# Mutations in a nanobody directed at Xanthomonas TonB

The target is the energy transducer TonB from Xanthomonas.

Target sequence: MDVLPIEMAEYRKVSQPNYLREARDAGEQGIVIVRVLVDELGYPKGLKVMRSTAGQLLTAEALRAISTWQFKPAMRNGNAVKGALLVPIYFFLDGMPPSLKQWRSMGGSQRPDA

Starting nanobody (VHH), numbered sequentially along the chain: QVQLQESGGGLVQAGGSLRLSCAASGSIISDYSMGWYRQAPGKQRELVAHSLQYGRTHYADSVKGRFTISRDNAKNTVYLQMNSLKPEDTAVYYCNADGFVDPDRVGDYWGQGTQVTVSS

Modelled complex:
Amino acid sequence: MDVLPIEMAEYRKVSQPNYLREARDAGEQGIVIVRVLVDELGYPKGLKVMRSTAGQLLTAEALRAISTWQFKPAMRNGNAVKGALLVPIYFFLDGMPPSLKQWRSMGGSQRPDA
Amino acid sequence: QVQLQESGGGLVQAGGSLRLSCAASGSIISDYSMGWYRQAPGKQRELVAHSLQYGRTHYADSVKGRFTISRDNAKNTVYLQMNSLKPEDTAVYYCNADGFVDPDRVGDYWGQGTQVTVSS
């Protein structure tokens, strides 16, 4: 039985993406969906932007932040194996996220408030 | 079709230094996380150091402060500087490139290994 890699929520708090002042001043906002390859030790070995409605500055910051995170690895029959997951990063100027249904349709399951 | 070729291994006295090189062809190393692993006789292969795709590095506790991983993008090469070598560092050292070839395919490439032997 295969279990996908799991994001460790504490990293989203302690190593969260920075809403860069330059991006804020330029009015950039949106969602960045990153596919992350997680190795058997939980390290993010590959990151690929699958979709971004944000600008270049925020997209680059999402990649930088996720690269500092640790993940729970995928499991196959109780053994850690390499696997991948989608990680959504949200940047909103007013701080109010879209509805839960909108978040799920963009491939994200994590809410921005925590 | 990424090929990795290690060099720089050999016999060295304890306390000495070696620099391992891993030259990559068939792709650009900036697209991958690059790592060094080692395997001593009778032991499982273990991570020594890795340089993740976006610059983060991590070292095994047993080599931290003594080994340094680095990249030279112009030469498409990854290095492992090994200082203050100990007999317990004796192993075959393997270079690894890991990441996405494209959004749906994973690449996981290994060199053939280079022997490092540290004499007391």
């Amino acid at each position: 039985m295969d279990v996908l890699p799991i994001e460790m929520a504490e990293y989203r708090k302690v190593s969260q993406p920075n809403y860069l002042r330059e991006a804020r001043d330029a009015g950039e906002q949106g969602i960045v969906i990153v596919r992350v390859l997680v190795d058997e030790l939980g390290y993010p070995k590959g990151l690929k932007v699958m979709r971004s409605t944000a600008g270049q500055l925020l997209t680059a910051e999402a990649l930088r932040a996720i690269s500092t995170w640790q993940f729970k690895p995928a499991m196959r029959n109780g053994n850690a194996v390499k696997g991948a997951l989608l990680v959504p990063i949200y940047f909103f100027l007013d701080g109010m996220p879209p509805s839960l249904k909108q978040w799920r349709s963009m491939g994200g399951s994590q809410r921005p408030d925590a | 079709q990424v090929q990795l070729q290690e060099s720089g291994g050999g016999l060295v006295q304890a306390g000495g230094s070696l620099r391992l090189s891993c030259a990559a062809s068939g792709s650009i190393i900036s697209d991958y996380s690059m790592g060094w692993y080692r395997q001593a006789p009778g032991k499982q292969r273990e991570l020594v150091a890795h340089s993740l795709q976006y610059g983060r590095t991590h070292y095994a506790d047993s080599v931290k402060g003594r080994f340094t991983i680095s990249r030279d993008n112009a030469k498409n090469t990854v290095y492992l500087q090994m200082n203050s070598l100990k007999p317990e560092d004796t192993a075959v050292y393997y270079c690894n490139a890991d990441g996405f070839v494209d959004p749906d395919r994973v690449g996981d490439y290994w060199g053939q290994g280079t022997q490092v032997t540290v004499s007391s």

Nothing here is measured in a laboratory: the structures and the effect of each mutation are computed predictions.

## Trial 1: R56Q

The starting design is the first template, the best design so far on which mutations are made. Its CDR2 residue R56, here changed to glutamine, hydrogen-bonds to the backbone of target S67 and W69 and rests against T68. Variant R56Q is predicted to behave as an improved binder and becomes the template.

Q56 lies against target S67 and T68 without those hydrogen bonds. They appear dispensable, and a shorter, neutral polar side chain may suit this helix better.

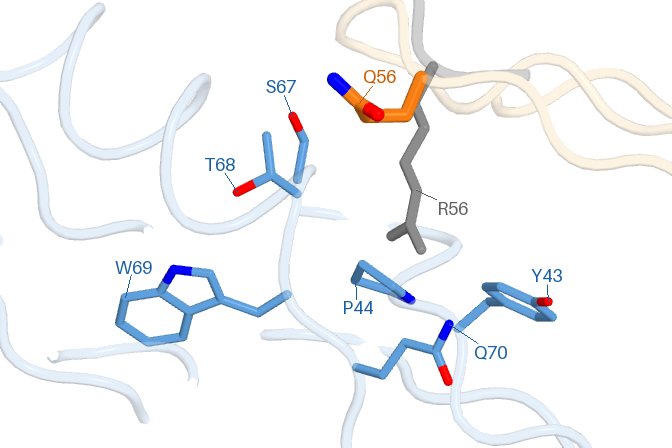
R56Q beside target S67, T68 and W69, with the old side chain in gray, the new one in orange and target residues in blue. Dashes in these pictures mark polar contacts in a single prediction; some don't hold up in repeat predictions, and the text doesn't count them.

## Trial 2: Q56L

Leucine replaces the new glutamine, which touches target S67 and T68. With Q56L, the modelled association seems to deteriorate, and the template keeps Q56.

L56 meets target L63, R64 and S67. Binder Y54 gains contacts with target K48 and V49, while binder L52 and P103 lose target P44 and M50, respectively. A hydrophobic residue here may pull CDR2 away from its better seating.

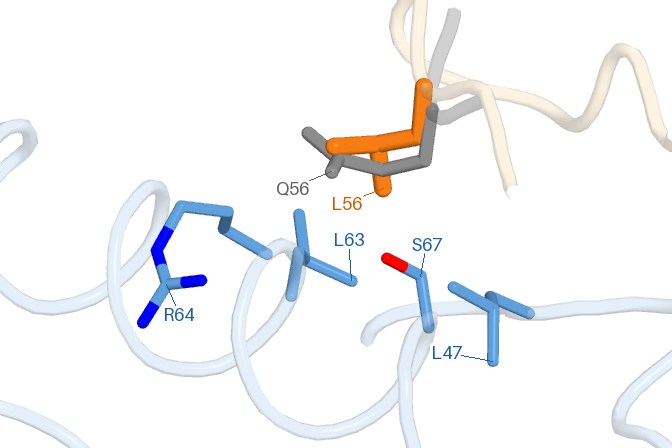
Q56L near target L63, R64 and S67, with the old binder laid onto the new pose.

## Trial 3: G99I

In CDR3, G99 only grazes target L37, K45 and G46. With isoleucine in its place, the binder is expected to bind far less tightly, so glycine stays.

The variant cannot be placed reliably on the target. A branched side chain may not fit here, or the loop may need the backbone freedom of glycine.

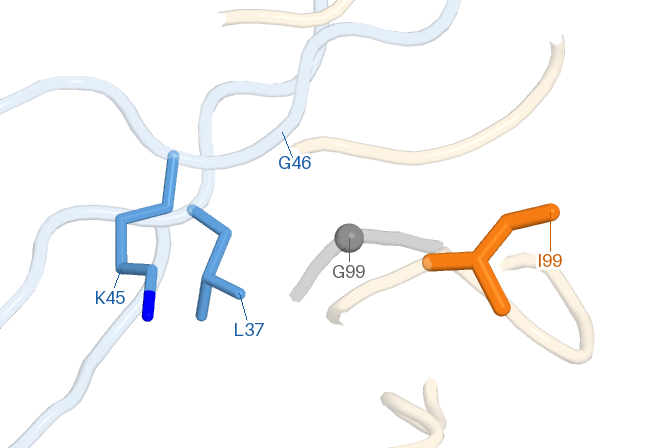
G99I with target L37, K45 and G46.

## Trial 4: D108E

Binder D108, in CDR3, forms a salt bridge with target K82, and glutamate lengthens it by one methylene group. D108E is predicted to strengthen binding and joins R56Q in the template.

E108 makes the same salt bridge, so the contacts do not explain the gain. The longer reach may let the charges pair with less strain.

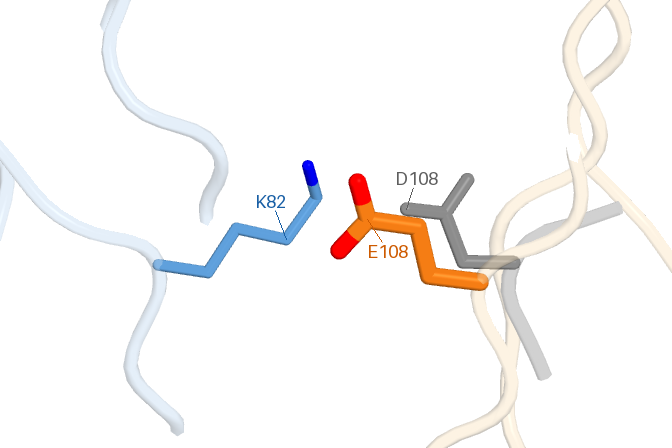
D108E with target K82.

## Trial 5: L52W, H58I, N96Q and V106M

In CDR2, L52 sits against target P44 and K45, and H58 against target Y43. In CDR3, N96 brushes target K45 and V106 contacts target L37. The prediction suggests that L52W, H58I, N96Q and V106M, placed together in the template, are strongly unfavorable to binding. None is kept.

No dependable complex emerges. The bulky tryptophan could crowd target P44 and K45, but its effect cannot be separated from the others.

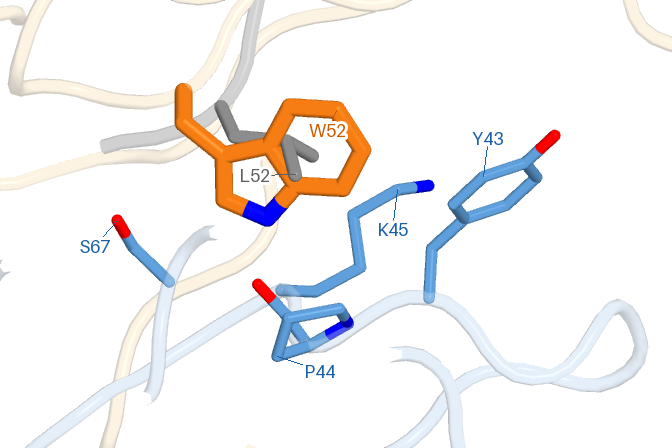
L52W near target Y43, P44 and K45, with the variant laid onto the earlier design's pose.

## Trial 6: F100V

Valine replaces F100, a CDR3 residue that spans target R35, V36 and L37 on one strand and G46, L47 and K48 on another. Variant F100V is modelled as a severely compromised binder and is set aside.

Its binding position is uncertain. Valine is probably too short to cover the surface on which the aromatic ring lies.

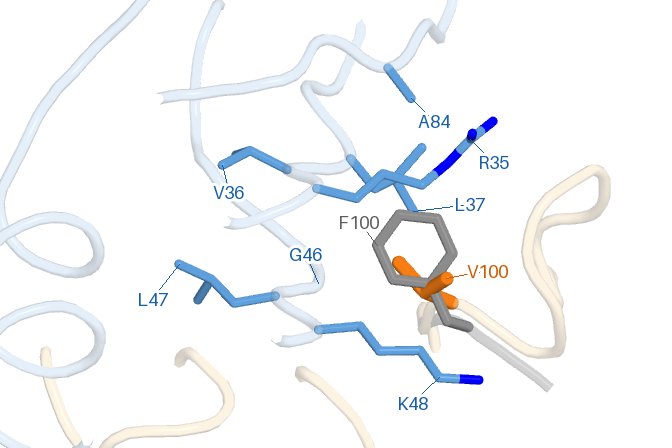
F100V among target R35, V36, L37, G46, L47 and K48.

## Trial 7: D98E

In the template, CDR3 residue D98 leans on target K45 and forms salt bridges with K45 and K82. With D98E, the computed association seems to deteriorate sharply, and the mutation is dropped.

E98 retains all these contacts, which leaves the loss unexplained. The same conservative exchange that helps at position 108 does not transfer to this site.

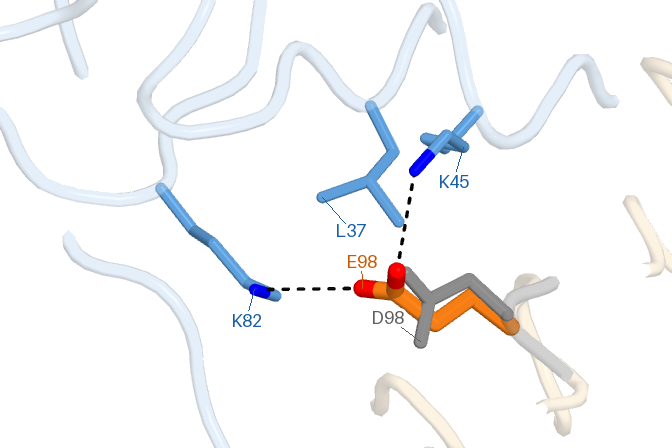
D98E with target L37, K45 and K82.

## Trial 8: D31E, H58N, D98Q and R105G

Binder D31, in CDR1, has no steady target contact, and H58 rests on target Y43. Binder D98 pairs with target K45 and K82, while R105 in CDR3 just reaches target R35. With D31E, H58N, D98Q and R105G, the binder is expected to bind more tightly, and all four enter the template.

N58 still touches target Y43, and Q98 stays against target K45 without the salt bridges. Neither E31 nor G105 steadily contacts the target. The backbone hydrogen bond of binder P103 moves from target R35 to K48, replacing its packing there, and binder D104 gains a salt bridge with K48. This rearrangement may outweigh the lost charge pairs, although no single mutation can be credited.

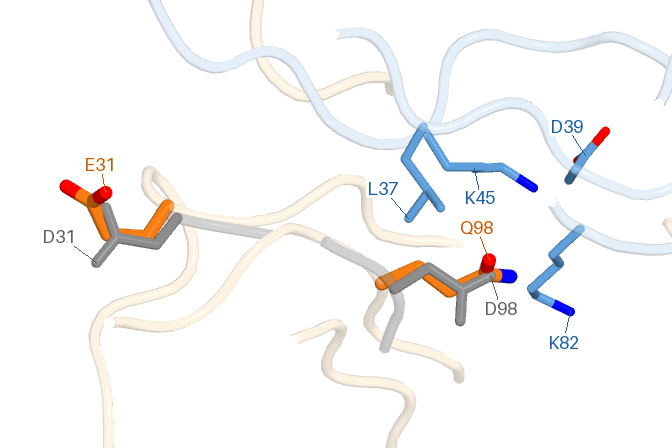
D98Q and D31E, shown with target L37, D39, K45 and K82.

## Trial 9: H50K, Y54L, Q56N and G99V

In CDR2, H50 contacts target Y43 and hydrogen-bonds to K45, Y54 lies on target L47 and L63, and Q56 meets target S67 and T68. Binder G99 skims target L37, K45 and G46. Together, H50K, Y54L, Q56N and G99V greatly weaken predicted binding, leaving the template unchanged.

There is no trustworthy pose to inspect. G99V resembles the unfavorable G99I, and K50 could repel target K45, but neither cause is isolated.

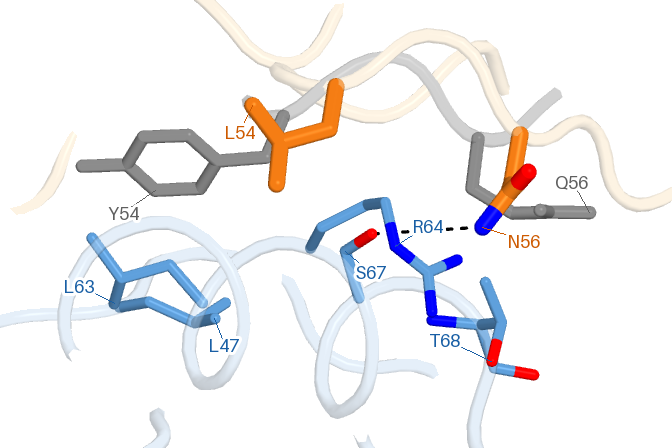
Y54L and Q56N with target L47, L63, S67 and T68.

## Trial 10: L52T

Smaller, polar threonine replaces binder L52, which packs against target P44 and K45. It seems from the prediction that L52T is highly unfavorable to binding, and leucine is retained.

T52 hardly reaches target P44. Binder S33 and Y37 lose their hydrogen bonds to target K45, and binder Q53 loses its bond to the backbone of target L47. Binder Y54 takes up a bond to that backbone and touches target S67, apparently without compensating. Leucine's packing may therefore keep the surrounding polar contacts aligned.

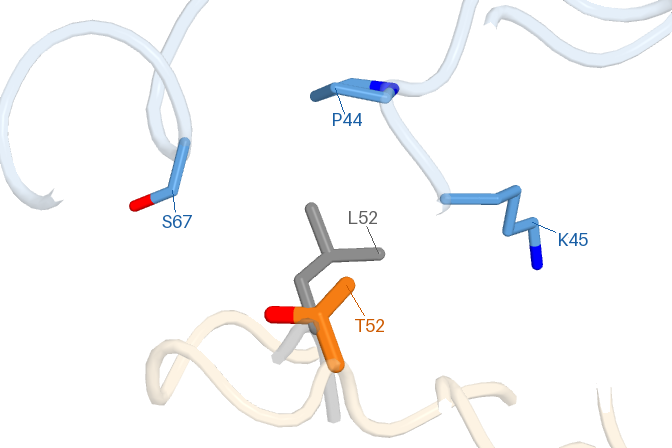
L52T with target P44, K45 and S67.

## Trial 11: F100V

F100V is now made in the template carrying the trial 8 mutations, where F100 still covers target R35 to L37 and G46 to K48. The variant is again predicted to behave as a much poorer binder and is not kept.

V100 reaches only target G46 and K48, and the bonds from binder P103 and D104 to target K48 disappear. The ring probably both bridges the strands and supports the adjoining part of CDR3.

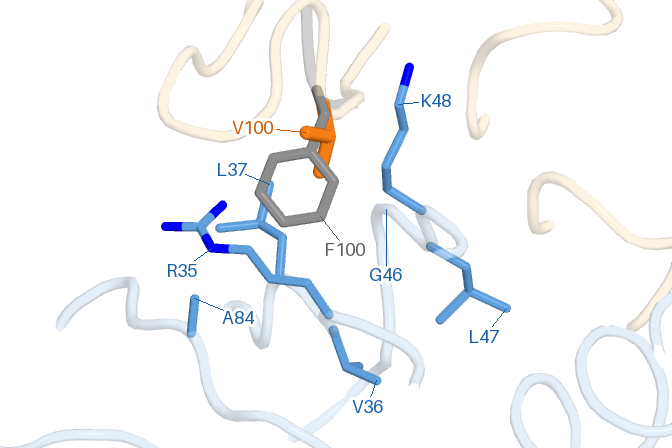
F100V with target R35, L37, G46 and K48.

## Trial 12: Q53R, Q56R, N58Y and E108D

Binder Q53, in CDR2, hydrogen-bonds to the backbone of target L47. Binder Q56 touches target S67 and T68, N58 touches target Y43, and E108 pairs with target K82. With Q53R, Q56R, N58Y and E108D, the modelled association seems to deteriorate greatly, so the template stands.

The complex is too uncertain to interpret. Q56R and E108D undo earlier gains and plausibly contribute, while the separate effects of Q53R and N58Y remain unknown.

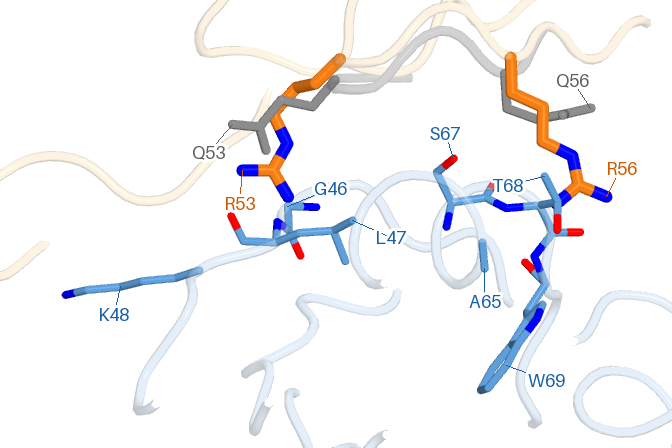
Q53R and Q56R near target L47, S67 and T68, with the variant laid onto the earlier design's pose.

## Trial 13: S33P

In CDR1, S33 sits against target K45 and hydrogen-bonds to its backbone. With S33P, the binder is expected to bind much less tightly, and serine remains.

No convincing pose is found. Proline has neither a hydroxyl nor a backbone amide hydrogen, and its ring restricts the chain, so it may both remove the bond and distort CDR1.

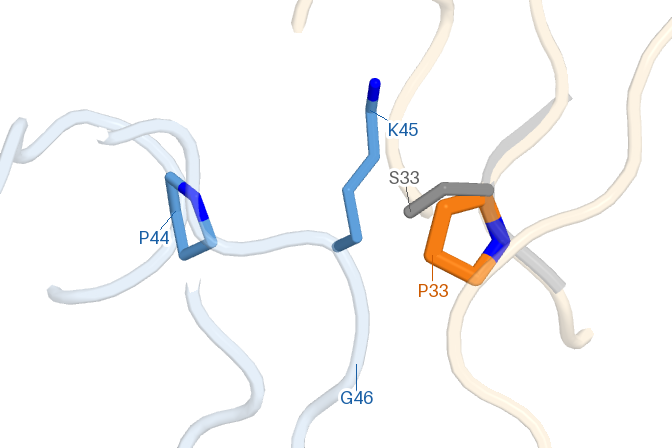
S33P near target P44, K45 and G46, with the variant laid onto the earlier design's pose.

## Trial 14: L52P, Q53S, Q98D and F100W

Binder L52 contacts target P44 and K45, Q53 bonds to the backbone of target L47, Q98 rests on target K45, and F100 spans the target strands. The combination of L52P, Q53S, Q98D and F100W is predicted to weaken binding severely and is discarded.

D98 regains salt bridges to target K45 and K82, and W100 keeps most of phenylalanine's contacts. However, P52 loses target P44, and S53 only brushes target K45. Binder Y37 and H50 lose their hydrogen bonds to K45, with Y37 bonding to target E40 instead. Disturbed CDR2 seating is a plausible cause, though the mutations are not separated.

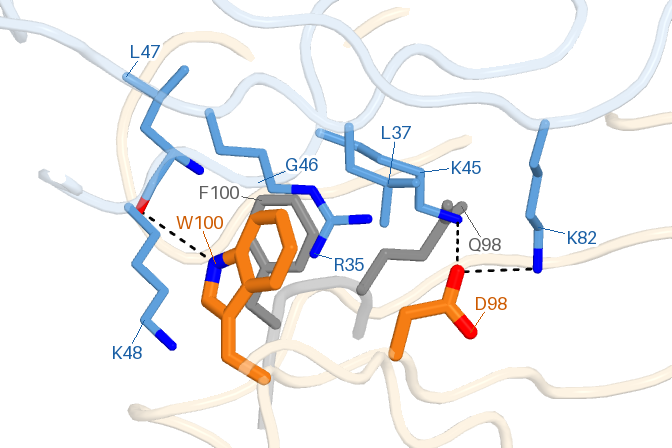
F100W and Q98D with target R35, L37, K45, K48 and K82.

## Trial 15: Q98K

Lysine replaces binder Q98, which lies against target K45. In the template, Q98K appears strongly unfavorable to computed binding and is not adopted.

The variant has no well-defined position on the target. Repulsion is a likely reason, since the added positive charge would sit near target K45 and K82.

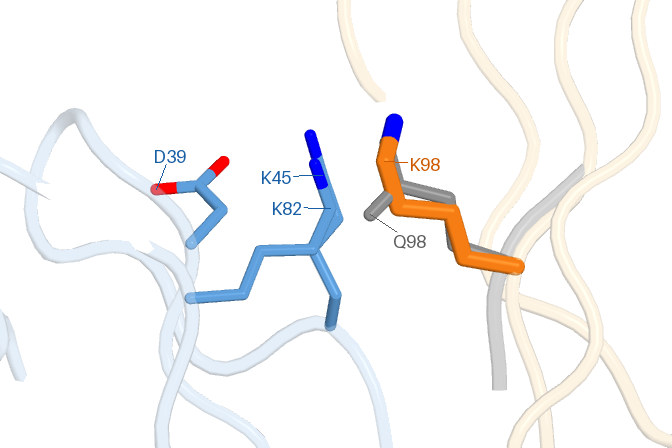
Q98K near target D39, K45 and K82, with the variant laid onto the earlier design's pose.

## Trial 16: Y54S

Binder Y54, whose side chain rests on target L47 and L63, is shortened to serine. Variant Y54S is predicted to be a badly compromised binder, so tyrosine stays.

S54 hydrogen-bonds to target S67 but leaves both leucines. The new polar contact apparently cannot replace the burial of hydrophobic surface.

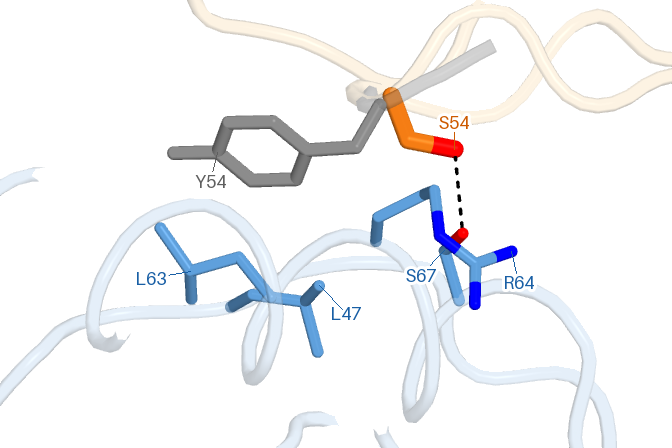
Y54S with target L47, L63, R64 and S67.

## Trial 17: L52G

Glycine removes the side chain with which binder L52 contacts target P44 and K45. With L52G, the predicted association seems to deteriorate steeply, and the template keeps leucine.

No reliable structure results. As with threonine, the loss suggests that this site needs the nonpolar bulk of leucine, and glycine may also loosen CDR2.

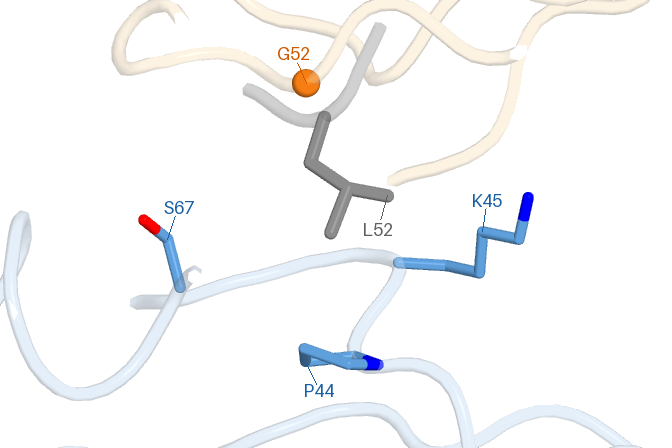
L52G with target P44, K45 and S67.

## Trial 18: Q98H

Histidine replaces binder Q98 beside target K45. With Q98H, the binder is expected to bind less tightly, and glutamine is retained.

H98 touches target L37 and K82 as well as K45, so broader contact brings no benefit here. The rigid ring may fit between the lysines less well than a flexible amide, although the penalty is milder than for lysine.

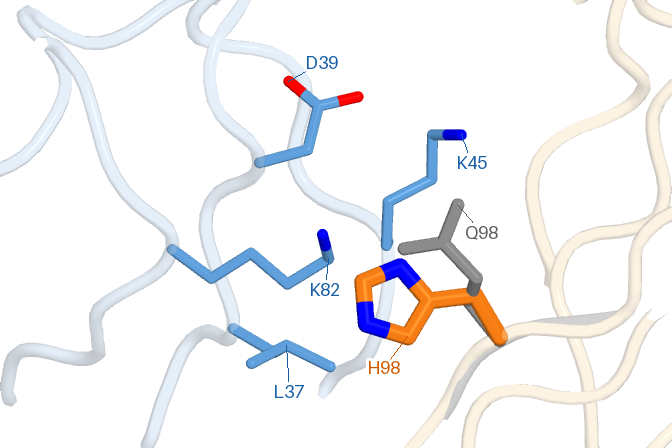
Q98H with target L37, D39, K45 and K82.

## The resulting design and what the target favors

The best design overall is the template from trial 8, carrying D31E, R56Q, H58N, D98Q, R105G and D108E. It is predicted to bind far better than the starting nanobody, and its interface is modelled with confidence.

Final sequence: QVQLQESGGGLVQAGGSLRLSCAASGSIISEYSMGWYRQAPGKQRELVAHSLQYGQTNYADSVKGRFTISRDNAKNTVYLQMNSLKPEDTAVYYCNAQGFVDPDGVGEYWGQGTQVTVSS

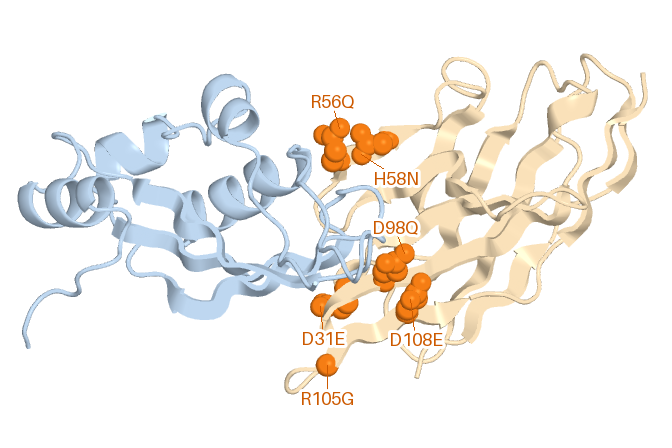
The whole final complex, with the target in pale blue, the binder in pale orange and side chains that differ from the start as orange spheres.

The predictions favor a binder that surrounds target K45 with polar groups. Binder S33, H50 and framework Y37 hydrogen-bond to it, while Q98 lies alongside. Glutamine at 98 is supported only as part of a group of mutations, but it fares better than histidine or lysine, and glutamate fares much worse than aspartate.

The clearest preferences are for large hydrophobic or aromatic side chains: leucine at binder position 52 against target P44 and K45, tyrosine at 54 against target L47 and L63, and phenylalanine at 100 across the target strands. Around them, the predictions favor neutral, polar glutamine at 56 and glutamate at 108, opposite target K82. The best design also engages target K48 through binder P103 and D104, although neither position is mutated here.

The changes to avoid, on these predictions, are shrinking binder positions 52, 54 or 100, placing proline at 33 or leucine at 56, adding positive charge at 98, and replacing G99 with a branched side chain.